# Substitutions in a minibinder against an RNase H-like domain

The site on this target, a reverse transcriptase RNase H-like domain-containing protein, posed a mixed chemical problem. Its strands presented backbone groups in need of hydrogen-bond partners, among hydrophobic side chains that favor burial and lysines that favor water or an opposite charge. All structures and binding outcomes here came from computation, not from experiment.

Target sequence: MARPQTKKDVRTFLGITGYYRRFVQDYASIAEPLTELTRKKLPERVIWSEKAELAFQKLKTALTTAPLMKNPNFNQTFILQTDASGVGVGAILSQGEENLDEGPVAYFSKKLLPREQAYSTVEKECLAIILAIKHFSAYLIGRSFIIQTDHRALQWLHKFKEKNARLTRWSLILQPYNFTIQHRKGVANANADALSRLERKSTSCQRGREEM

Starting binder: MARIIGVVPLRREDADPEAFAERARALYDRTLEEVPGLSEDEKAVVRELFDRLLSIVLRDFRRRRIGGVNLIAYIDEDGTPVAHFLFEPPERRR

Here is the predicted structure of the unmutated complex.
């Protein structure tokens, strides 16, 4: 990984390493000398200090020795596939061109919190997108990407975003991102569907309760 | 802050997919044991999801759609188990 030469290079490095900050103790303190290089008043070609070099090497070492970080191909379009079940969400981040097999970048699955498990089906589909975007934000922020999903969950969210605080927050989370929606193709989304739909057993044996 | 339980690599140069699978399952089992209050039904569901992911990873590796993988298993800030498979791109031959 080459030394950053511009503020843009530093922001890219910080974005990638910040994606893994939850695995690096004291990340903010370690990264501070690099963050300072991106301040608005400073020149676009960064003035690389000894402190910046130490921070750069520390983050590289922390992430490469923990085999947590790989350099993605930022020249290819990212594609995000998501799905949700009663108990979990699955997401696949890939990249590729056109109709070619996407090159897998990372798979992610997470169990839903008890309160999230109670959400309606369309709410869980929206939540899957929200959680996946937050999880992969370092790859997606500042770039155009494609979301592939089975439901029109985002159309629903946009239509009803002012109905309550939760939907408003979800809409605001999405606002900084630039994406397009594609209808999910069965084969391409089988992996995400399998991740989220495993053992989705209906336990709602209740009689036509007028639940919303 | 997330608490990493472990990391298991699979590398092309010393590929042993069956050993990787055994170590990956053991790691995920340990991860589930670190979560208090996880019911046996919940464990069964997330374990089956994990095994499905693992099968897909091995298929993609054997088909050379990925060059390698790191499984990172952790407990996130909300106390939930997470499995994250991070892939290396395949080496293009042509």
């Amino acid at each position: 990984m080459a030394r950053p030469q511009t503020k843009k290079d530093v922001r890219t490095f910080l974005g990638i390493t910040g994606y893994y900050r939850r695995f690096v103790q004291d990340y903010a303190s370690i990264a501070e000398p690099l963050t300072e290089l991106t301040r608005k008043k400073l020149p676009e070609r960064v003035i690389w200090s000894e402190k910046a070099e130490l921070a750069f090497q520390k983050l590289k070492t922390a992430l490469t020795t923990a085999p947590l970080m790989k350099n993605p191909n930022f020249n290819q379009t990212f594609i995000l596939q998501t799905d949700a079940s009663g108990v979990g969400v699955g997401a696949i981040l890939s990249q590729g061109e056109e109709n070619l097999d996407e090159g897998p970048v990372a798979y992610f699955s997470k169990k839903l919190l008890p309160r999230e498990q109670a959400y309606s089906t369309v709410e869980k589909e929206c939540l899957a997108i929200i959680l996946a975007i937050k999880h992969f934000s370092a790859y997606l922020i500042g770039r155009s990407f494609i979301i592939q999903t089975d439901h029109r969950a985002l159309q629903w969210l946009h239509k009803f975003k002012e109905k309550n605080a939760r939907l408003t927050r979800w809409s605001l989370i999405l606002q900084p991102y630039n994406f397009t929606i594609q209808h999910r193709k069965g084969v391409a989304n089988a992996n995400a569907d399998a991740l989220s739909r495993l053992e989705r057993k209906s336990t709602s044996c209740q009689r036509g309760r007028e639940e919303m | 802050m997330a608490r990493i339980i472990g990391v298991v690599p699979l590398r092309r140069e010393d590929a042993d997919p069956e050993a990787f699978a055994e170590r990956a399952r053991a790691l995920y089992d340990r991860t589930l044991e670190e979560v208090p209050g996880l019911s046996e039904d919940e464990k069964a569901v997330v374990r089956e999801l994990f095994d499905r992911l693992l099968s897909i990873v091995l298929r993609d590796f054997r088909r050379r759609r990925i060059g390698g993988v790191n499984l990172i298993a952790y407990i996130d800030e909300d106390g939930t188990p997470v499995a994250h498979f991070l892939f290396e791109p395949p080496e293009r031959r042509r």

The binder began with its third strand paired to a target strand and its second helix lying alongside. Each variant was compared with the baseline, meaning the best design up to that point.

## L53→Y

L53→Y came out behind in the prediction. On the binder's second helix, leucine had rested against target S109 and L195. The variant had no reliable pose, so poor accommodation of the larger ring in this background was only a possible explanation. The starting design remained the baseline.

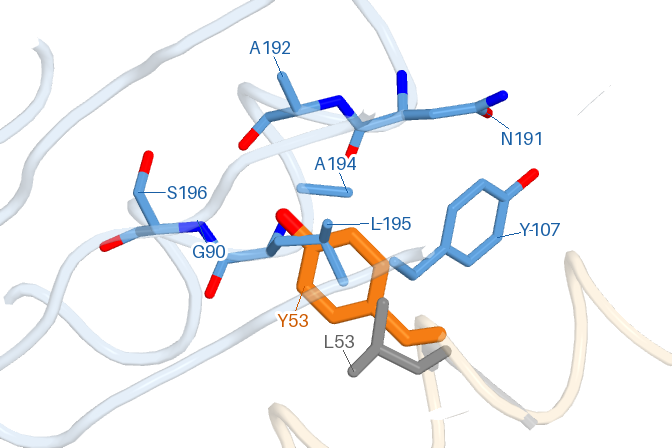
L53→Y laid onto the earlier pose near target G90, Y107 and L195, with the old side chain gray, the new one orange and target residues blue. Each close-up shows one of several predicted models, with close polar atoms joined by dashes; the description keeps to bonds found in a majority of the models.

## E77→K/F85→K

Predicted affinity decreased with E77→K/F85→K. Binder loop residue E77 had no steady partner, whereas F85, on the third strand, lay against target Y107 and shared a backbone hydrogen bond with it. The variant could not be placed confidently. Trading an aromatic ring for a charge was the likelier cause, although the substitutions were not separated.

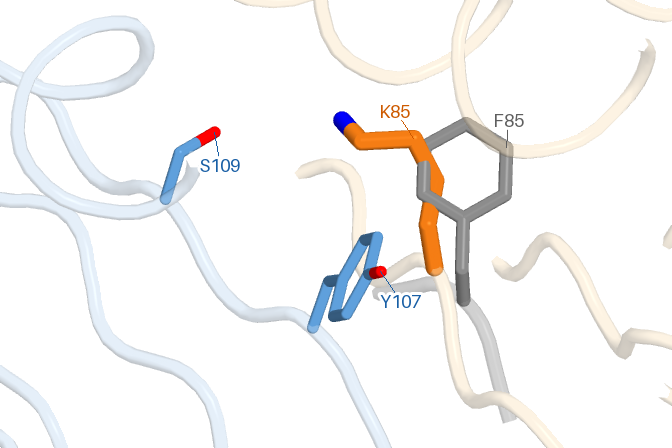
F85→K laid onto the earlier pose, beside target Y107 and S109.

## V45→E/E91→Y

V45→E/E91→Y scored far above the baseline, and both substitutions were carried forward. On the second helix, glutamate met target V87 just as valine had, while binder loop position 91 made no lasting contact in either form. Elsewhere, binder T80 gained a hydrogen bond to target K110. These modest changes did not explain so large a gain or show which substitution produced it.

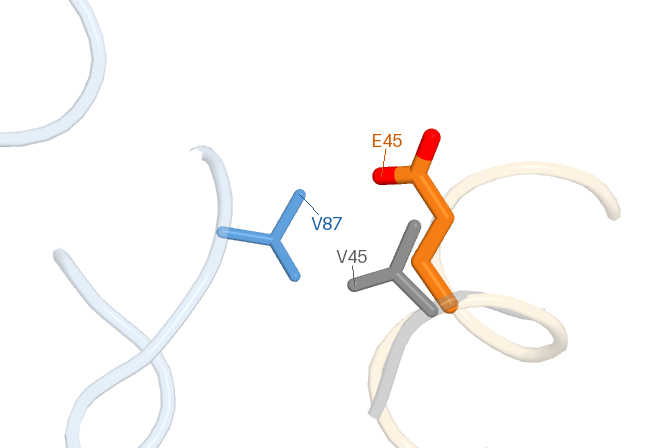
V45→E beside target V87, with the old binder laid onto the new pose.

## L53→F/N70→I

L53→F/N70→I was computed to be strongly unfavorable. Binder L53 had touched target S109, and N70, on the binder's second strand, had touched target Y19. No dependable pose remained. A rigid ring may have fitted poorly in this setting, or the loss of the polar amide may have mattered.

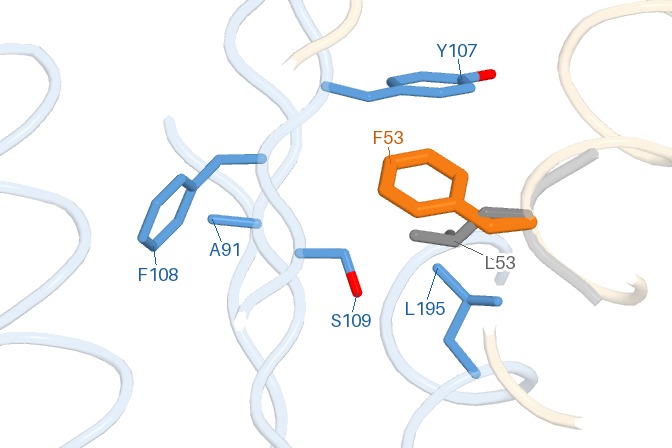
L53→F among target A91, Y107, F108, S109 and L195.

## L10→V

Predicted affinity increased with L10→V, which entered the baseline. Neither side chain at this first-strand position held a steady target contact, yet the pose shifted. Binder L53 reached target F108 and binder H84 reached target L68, while binder E42, F85 and F87 lost packing against target K111, Y107 and A106, respectively. The benefit was presumably indirect, perhaps because β-branched valine suits a strand.

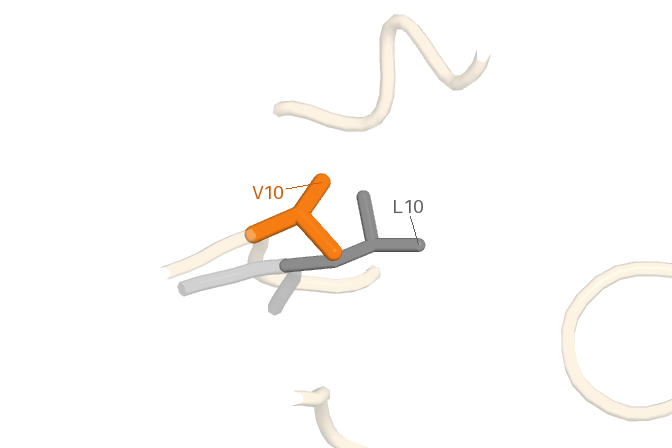
L10→V, with no target residue close enough to be drawn.

## R63→M/D76→Y

R63→M/D76→Y fell far behind in the prediction. On the second strand, binder D76 had formed a salt bridge with target K110, and tyrosine kept the contact without the charge pairing. Binder helix position 63 had no steady partner before or after. The pose moved, adding some packing elsewhere but breaking the backbone hydrogen bond between binder P81 and target K111. The new packing apparently could not repay the polar losses around these lysines.

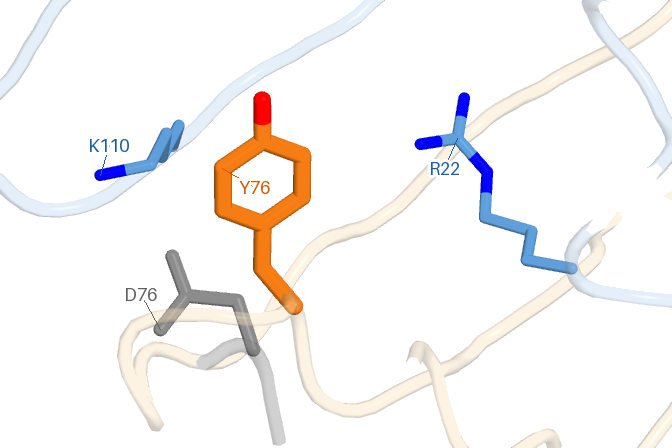
D76→Y with target R22 and K110.

## R52→D/I56→W/T80→Q/A83→G

R52→D/I56→W/T80→Q/A83→G scored far below the baseline. Aspartate at binder position 52 removed a like-charge approach to target R200. Nearby on the helix, I56 had nestled against target I92, Y107 and L195; in the shifted pose, tryptophan kept Y107 but otherwise met A190 and A194.

On the third strand, Q80 lost threonine's hydrogen bond to target K110, while G83 preserved the backbone pairing with target S109. Excess bulk, the lost bond and glycine's flexibility could each have outweighed the relief of repulsion.

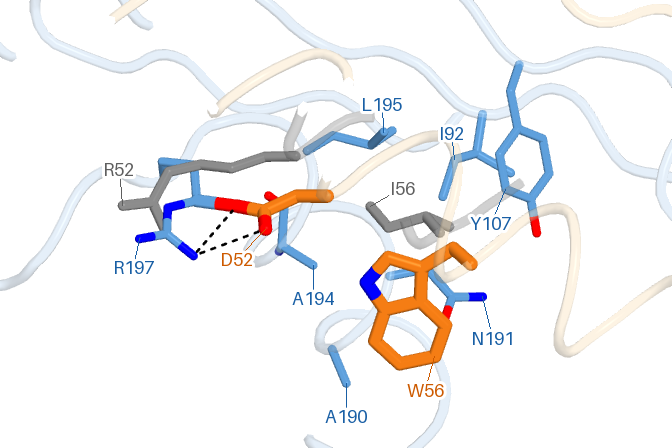
I56→W and R52→D near target I92, Y107, A190, A194 and L195.

## G6→F/F85→M

Predicted affinity decreased sharply with G6→F/F85→M. Binder G6, on the first strand, had only grazed target M1, and binder F85 had paired with the backbone of target Y107. The variant gave no trustworthy pose. Methionine can make the same backbone bond, which pointed to the missing ring or to crowding where glycine had been.

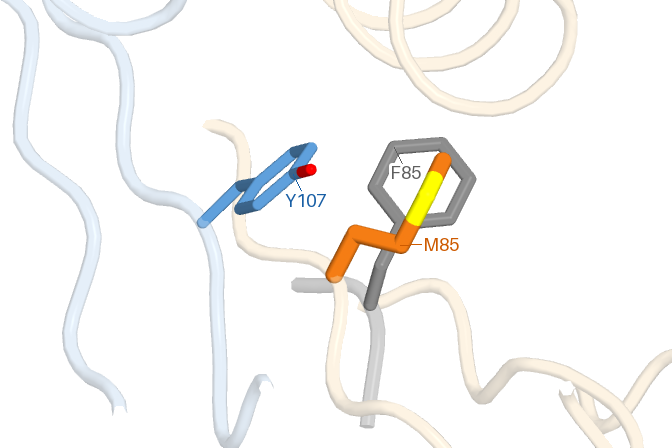
F85→M beside target Y107.

## G6→P/R65→A/I72→V/F85→V

G6→P/R65→A/I72→V/F85→V was computed to be highly unfavorable, and its placement was uncertain. The binder lost the loop arginine that had formed a salt bridge with target D101, along with the ring at position 85. Binder I72, on the second strand, had no steady contact to lose. Proline lacks a backbone NH and might also have disrupted the first strand near target M1, so no single cause could be assigned.

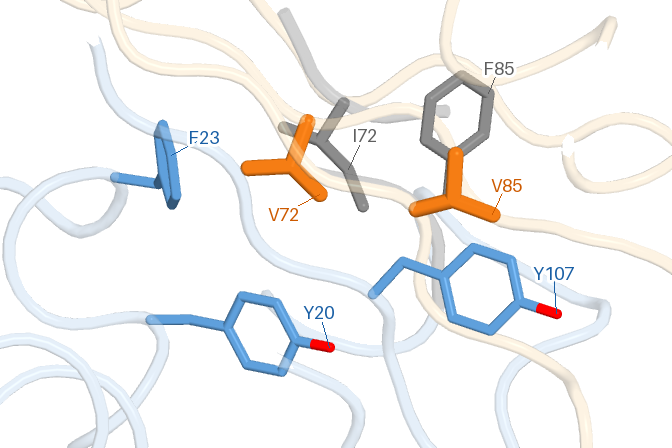
F85→V and I72→V with target Y20, F23 and Y107.

## A2→Q

A2→Q left predicted affinity essentially unchanged and was not kept. In the binder's N-terminal loop, alanine's contact with target T64 became a hydrogen bond. Binder R64 also gained a hydrogen bond to the backbone of target E102. Peripheral bonds like these may do little more than replace bonds to water.

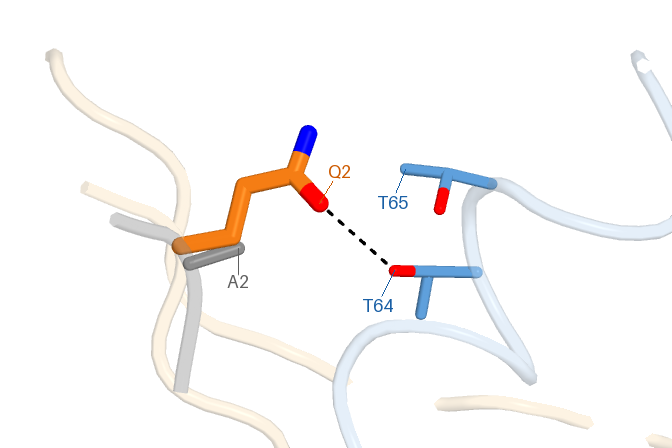
A2→Q near target T64 and T65.

## I5→M/R64→I

I5→M/R64→I scored about level with the baseline, which stayed as it was. The first-strand backbone bond between binder position 5 and target M1 disappeared, while isoleucine in the binder loop leaned on target P104 as arginine had. Binder D60 gained packing against target Y107. Neither the lost bond nor the arginine's charge seemed essential, although opposing effects could have cancelled.

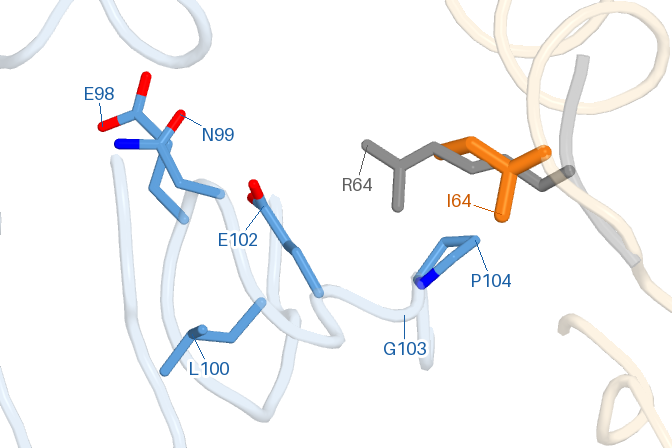
R64→I beside the target stretch from E98 to P104.

## D60→V/V82→Y

D60→V/V82→Y came out far behind in the prediction. On the second helix, D60 had hydrogen-bonded to target Y107, which a valine side chain cannot do. On the third strand, V82 had sat against target F108 and K110, where tyrosine might have been too large. Without a reliable pose, both explanations remained open.

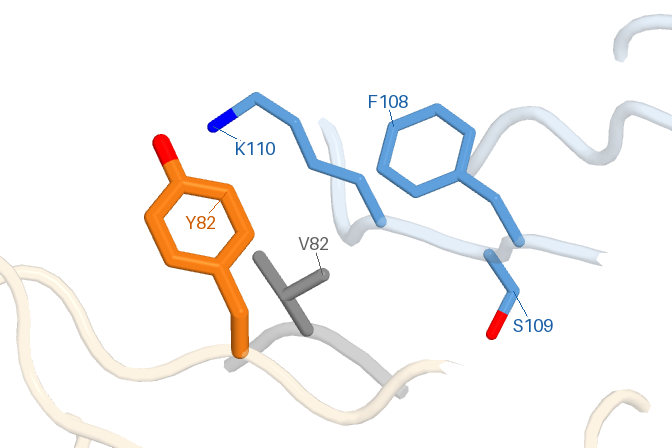
V82→Y laid onto the earlier pose, with target F108, S109 and K110.

## L53→F/R64→G/T80→S/F87→P

L53→F/R64→G/T80→S/F87→P scored below the baseline. As the pose shifted, binder F53 kept target S109 and exchanged Y107 and F108 for G90, A91 and L195. Binder G64 lost touch with target P104, and binder S80 bonded to the backbone of target K111 in place of K110. Proline at binder position 87 retained the local packing but lost the backbone hydrogen bond to target V105. Frayed strand pairing was therefore a plausible cost, as was the lost salt bridge between binder E42 and target K111.

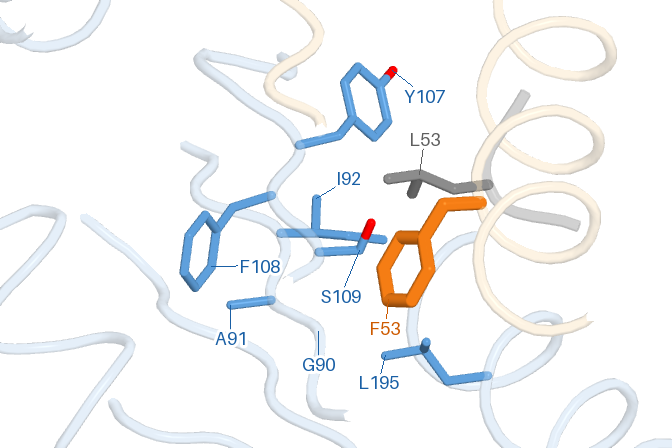
L53→F among target G90, A91, I92, S109 and L195.

## F85→L

F85→L alone caused a large decrease in predicted affinity. In the baseline, the only steady target contact of binder F85 was its backbone bond with Y107, which leucine could also make, yet the variant had no dependable pose. The contacts did not explain this. The ring may have supported the binder's own packing at the interface, consistent with the losses in variants carrying lysine, methionine or valine here.

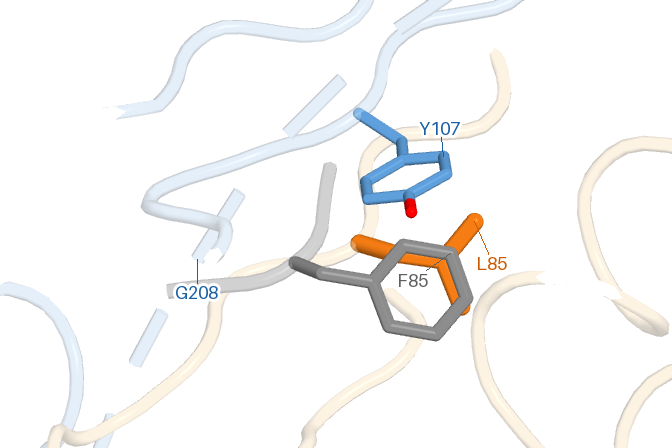
F85→L with target Y107 and G208.

## V10→L/L53→Y/F87→A/Y91→E

V10→L/L53→Y/F87→A/Y91→E came out ahead in the prediction and became the baseline. In a shifted pose, binder Y53 lay against target G90, I92 and S109 and hydrogen-bonded to the backbone of A91, a bond unavailable to a leucine or phenylalanine side chain. Binder A87 gave up target P104 and Y107 but, unlike proline, kept the backbone bond with V105. Binder F85 regained its packing against target Y107. Positions 10 and 91 returned to their starting residues, still without steady contacts.

This sequence differed from the unfavorable single L53→Y variant only by V45→E and F87→A. Tyrosine's effect thus appeared to depend on its background, perhaps because the smaller residue at position 87 let the binder settle differently.

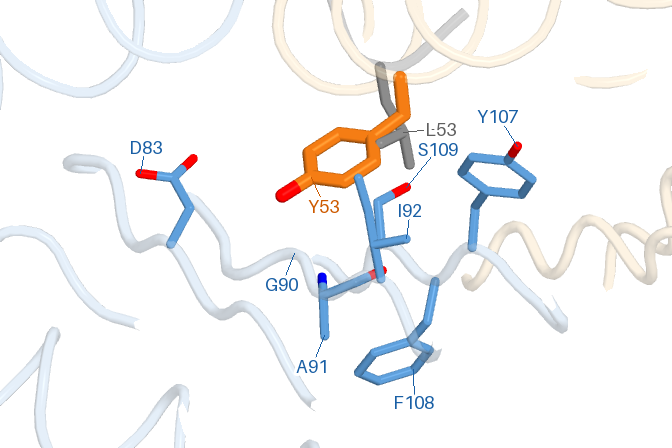
L53→Y among target G90, A91, I92, Y107 and S109.

## R65→A

R65→A was computed to be roughly neutral and was not carried forward. The binder's loop arginine had hydrogen-bonded to the backbone of target E102 and rested on P104, whereas alanine only brushed P104 in an altered pose. Holding a long, flexible side chain in place may have cost about as much as its contacts returned.

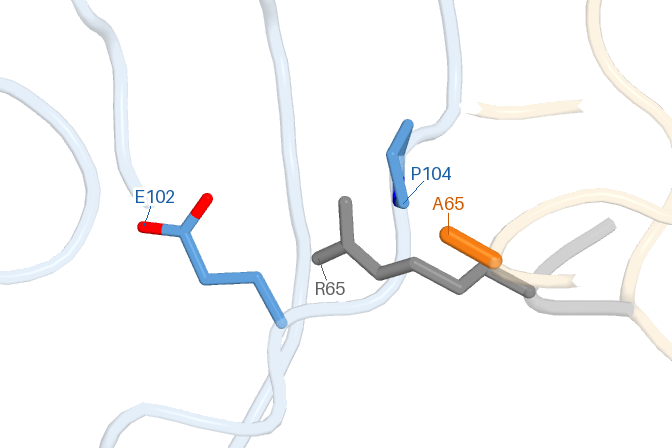
R65→A beside target E102 and P104.

## I56→N/L86→R

With I56→N/L86→R, predicted affinity decreased. On the helix, asparagine kept target Y107 but lost isoleucine's contacts with I92 and N191. On the third strand, L86 had covered target L68, M69 and K70; as the pose moved, arginine instead met F23 and P67 and bonded to the P67 backbone. Both substitutions put polar groups where hydrophobic side chains had fitted, and either could have been responsible.

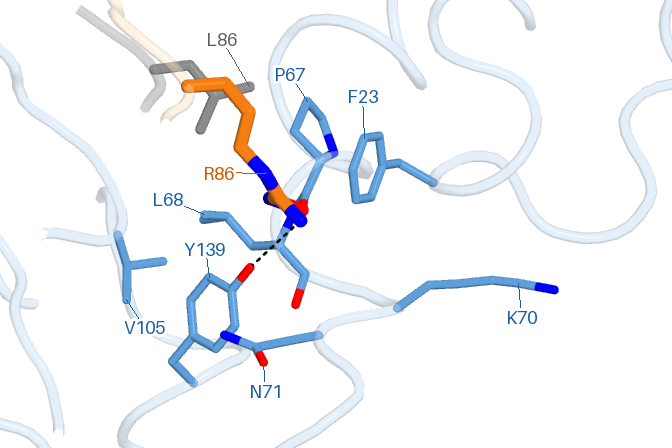
L86→R near target F23, P67, L68 and K70.

## The resulting design: V45→E/L53→Y/F87→A

The best design overall came from the V10→L/L53→Y/F87→A/Y91→E variant. Its net changes were V45→E/L53→Y/F87→A, and it scored far above the start, with a confidently predicted interface.

Final binder: MARIIGVVPLRREDADPEAFAERARALYDRTLEEVPGLSEDEKAEVRELFDRYLSIVLRDFRRRRIGGVNLIAYIDEDGTPVAHFLAEPPERRR

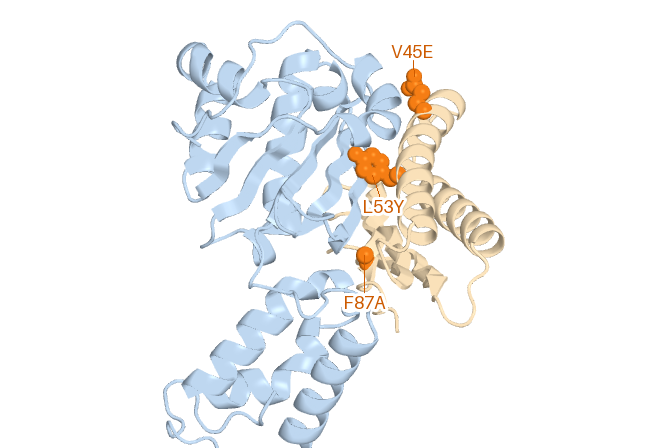
The final complex, with the target pale blue, the binder pale orange and side chains that differ from the start as orange spheres.

## What this target wants from a binder

The predictions favored continuous strand pairing, with binder P81, A83, F85 and A87 bonded to the backbones of target K111, S109, Y107 and V105. Phenylalanine at binder position 85 was the clearest side-chain preference, while position 87 could be small in a design that kept its backbone bond.

Around that strand, the favored binder placed hydrophobic I56 against target I92 and Y107, compact V82 against target F108, and L86 against target L68 and M69. Acidic D76 and D78 and the hydroxyl-bearing T80 engaged target K110, and D60 bonded to target Y107. Binder Y53 was favored only in the setting where it reached the backbone of target A91, and binder E45 accompanied a large but unexplained gain. Most of these preferences were inferred from contacts and combined substitutions.

Changes at binder positions 2, 5, 64 and 65 made little predicted difference. The predictions disfavored replacing F85 and, less directly, proline in the pairing strand, large rings at 56 or 82, polar residues at 56 or 86, and loss of the acids at 60 or 76.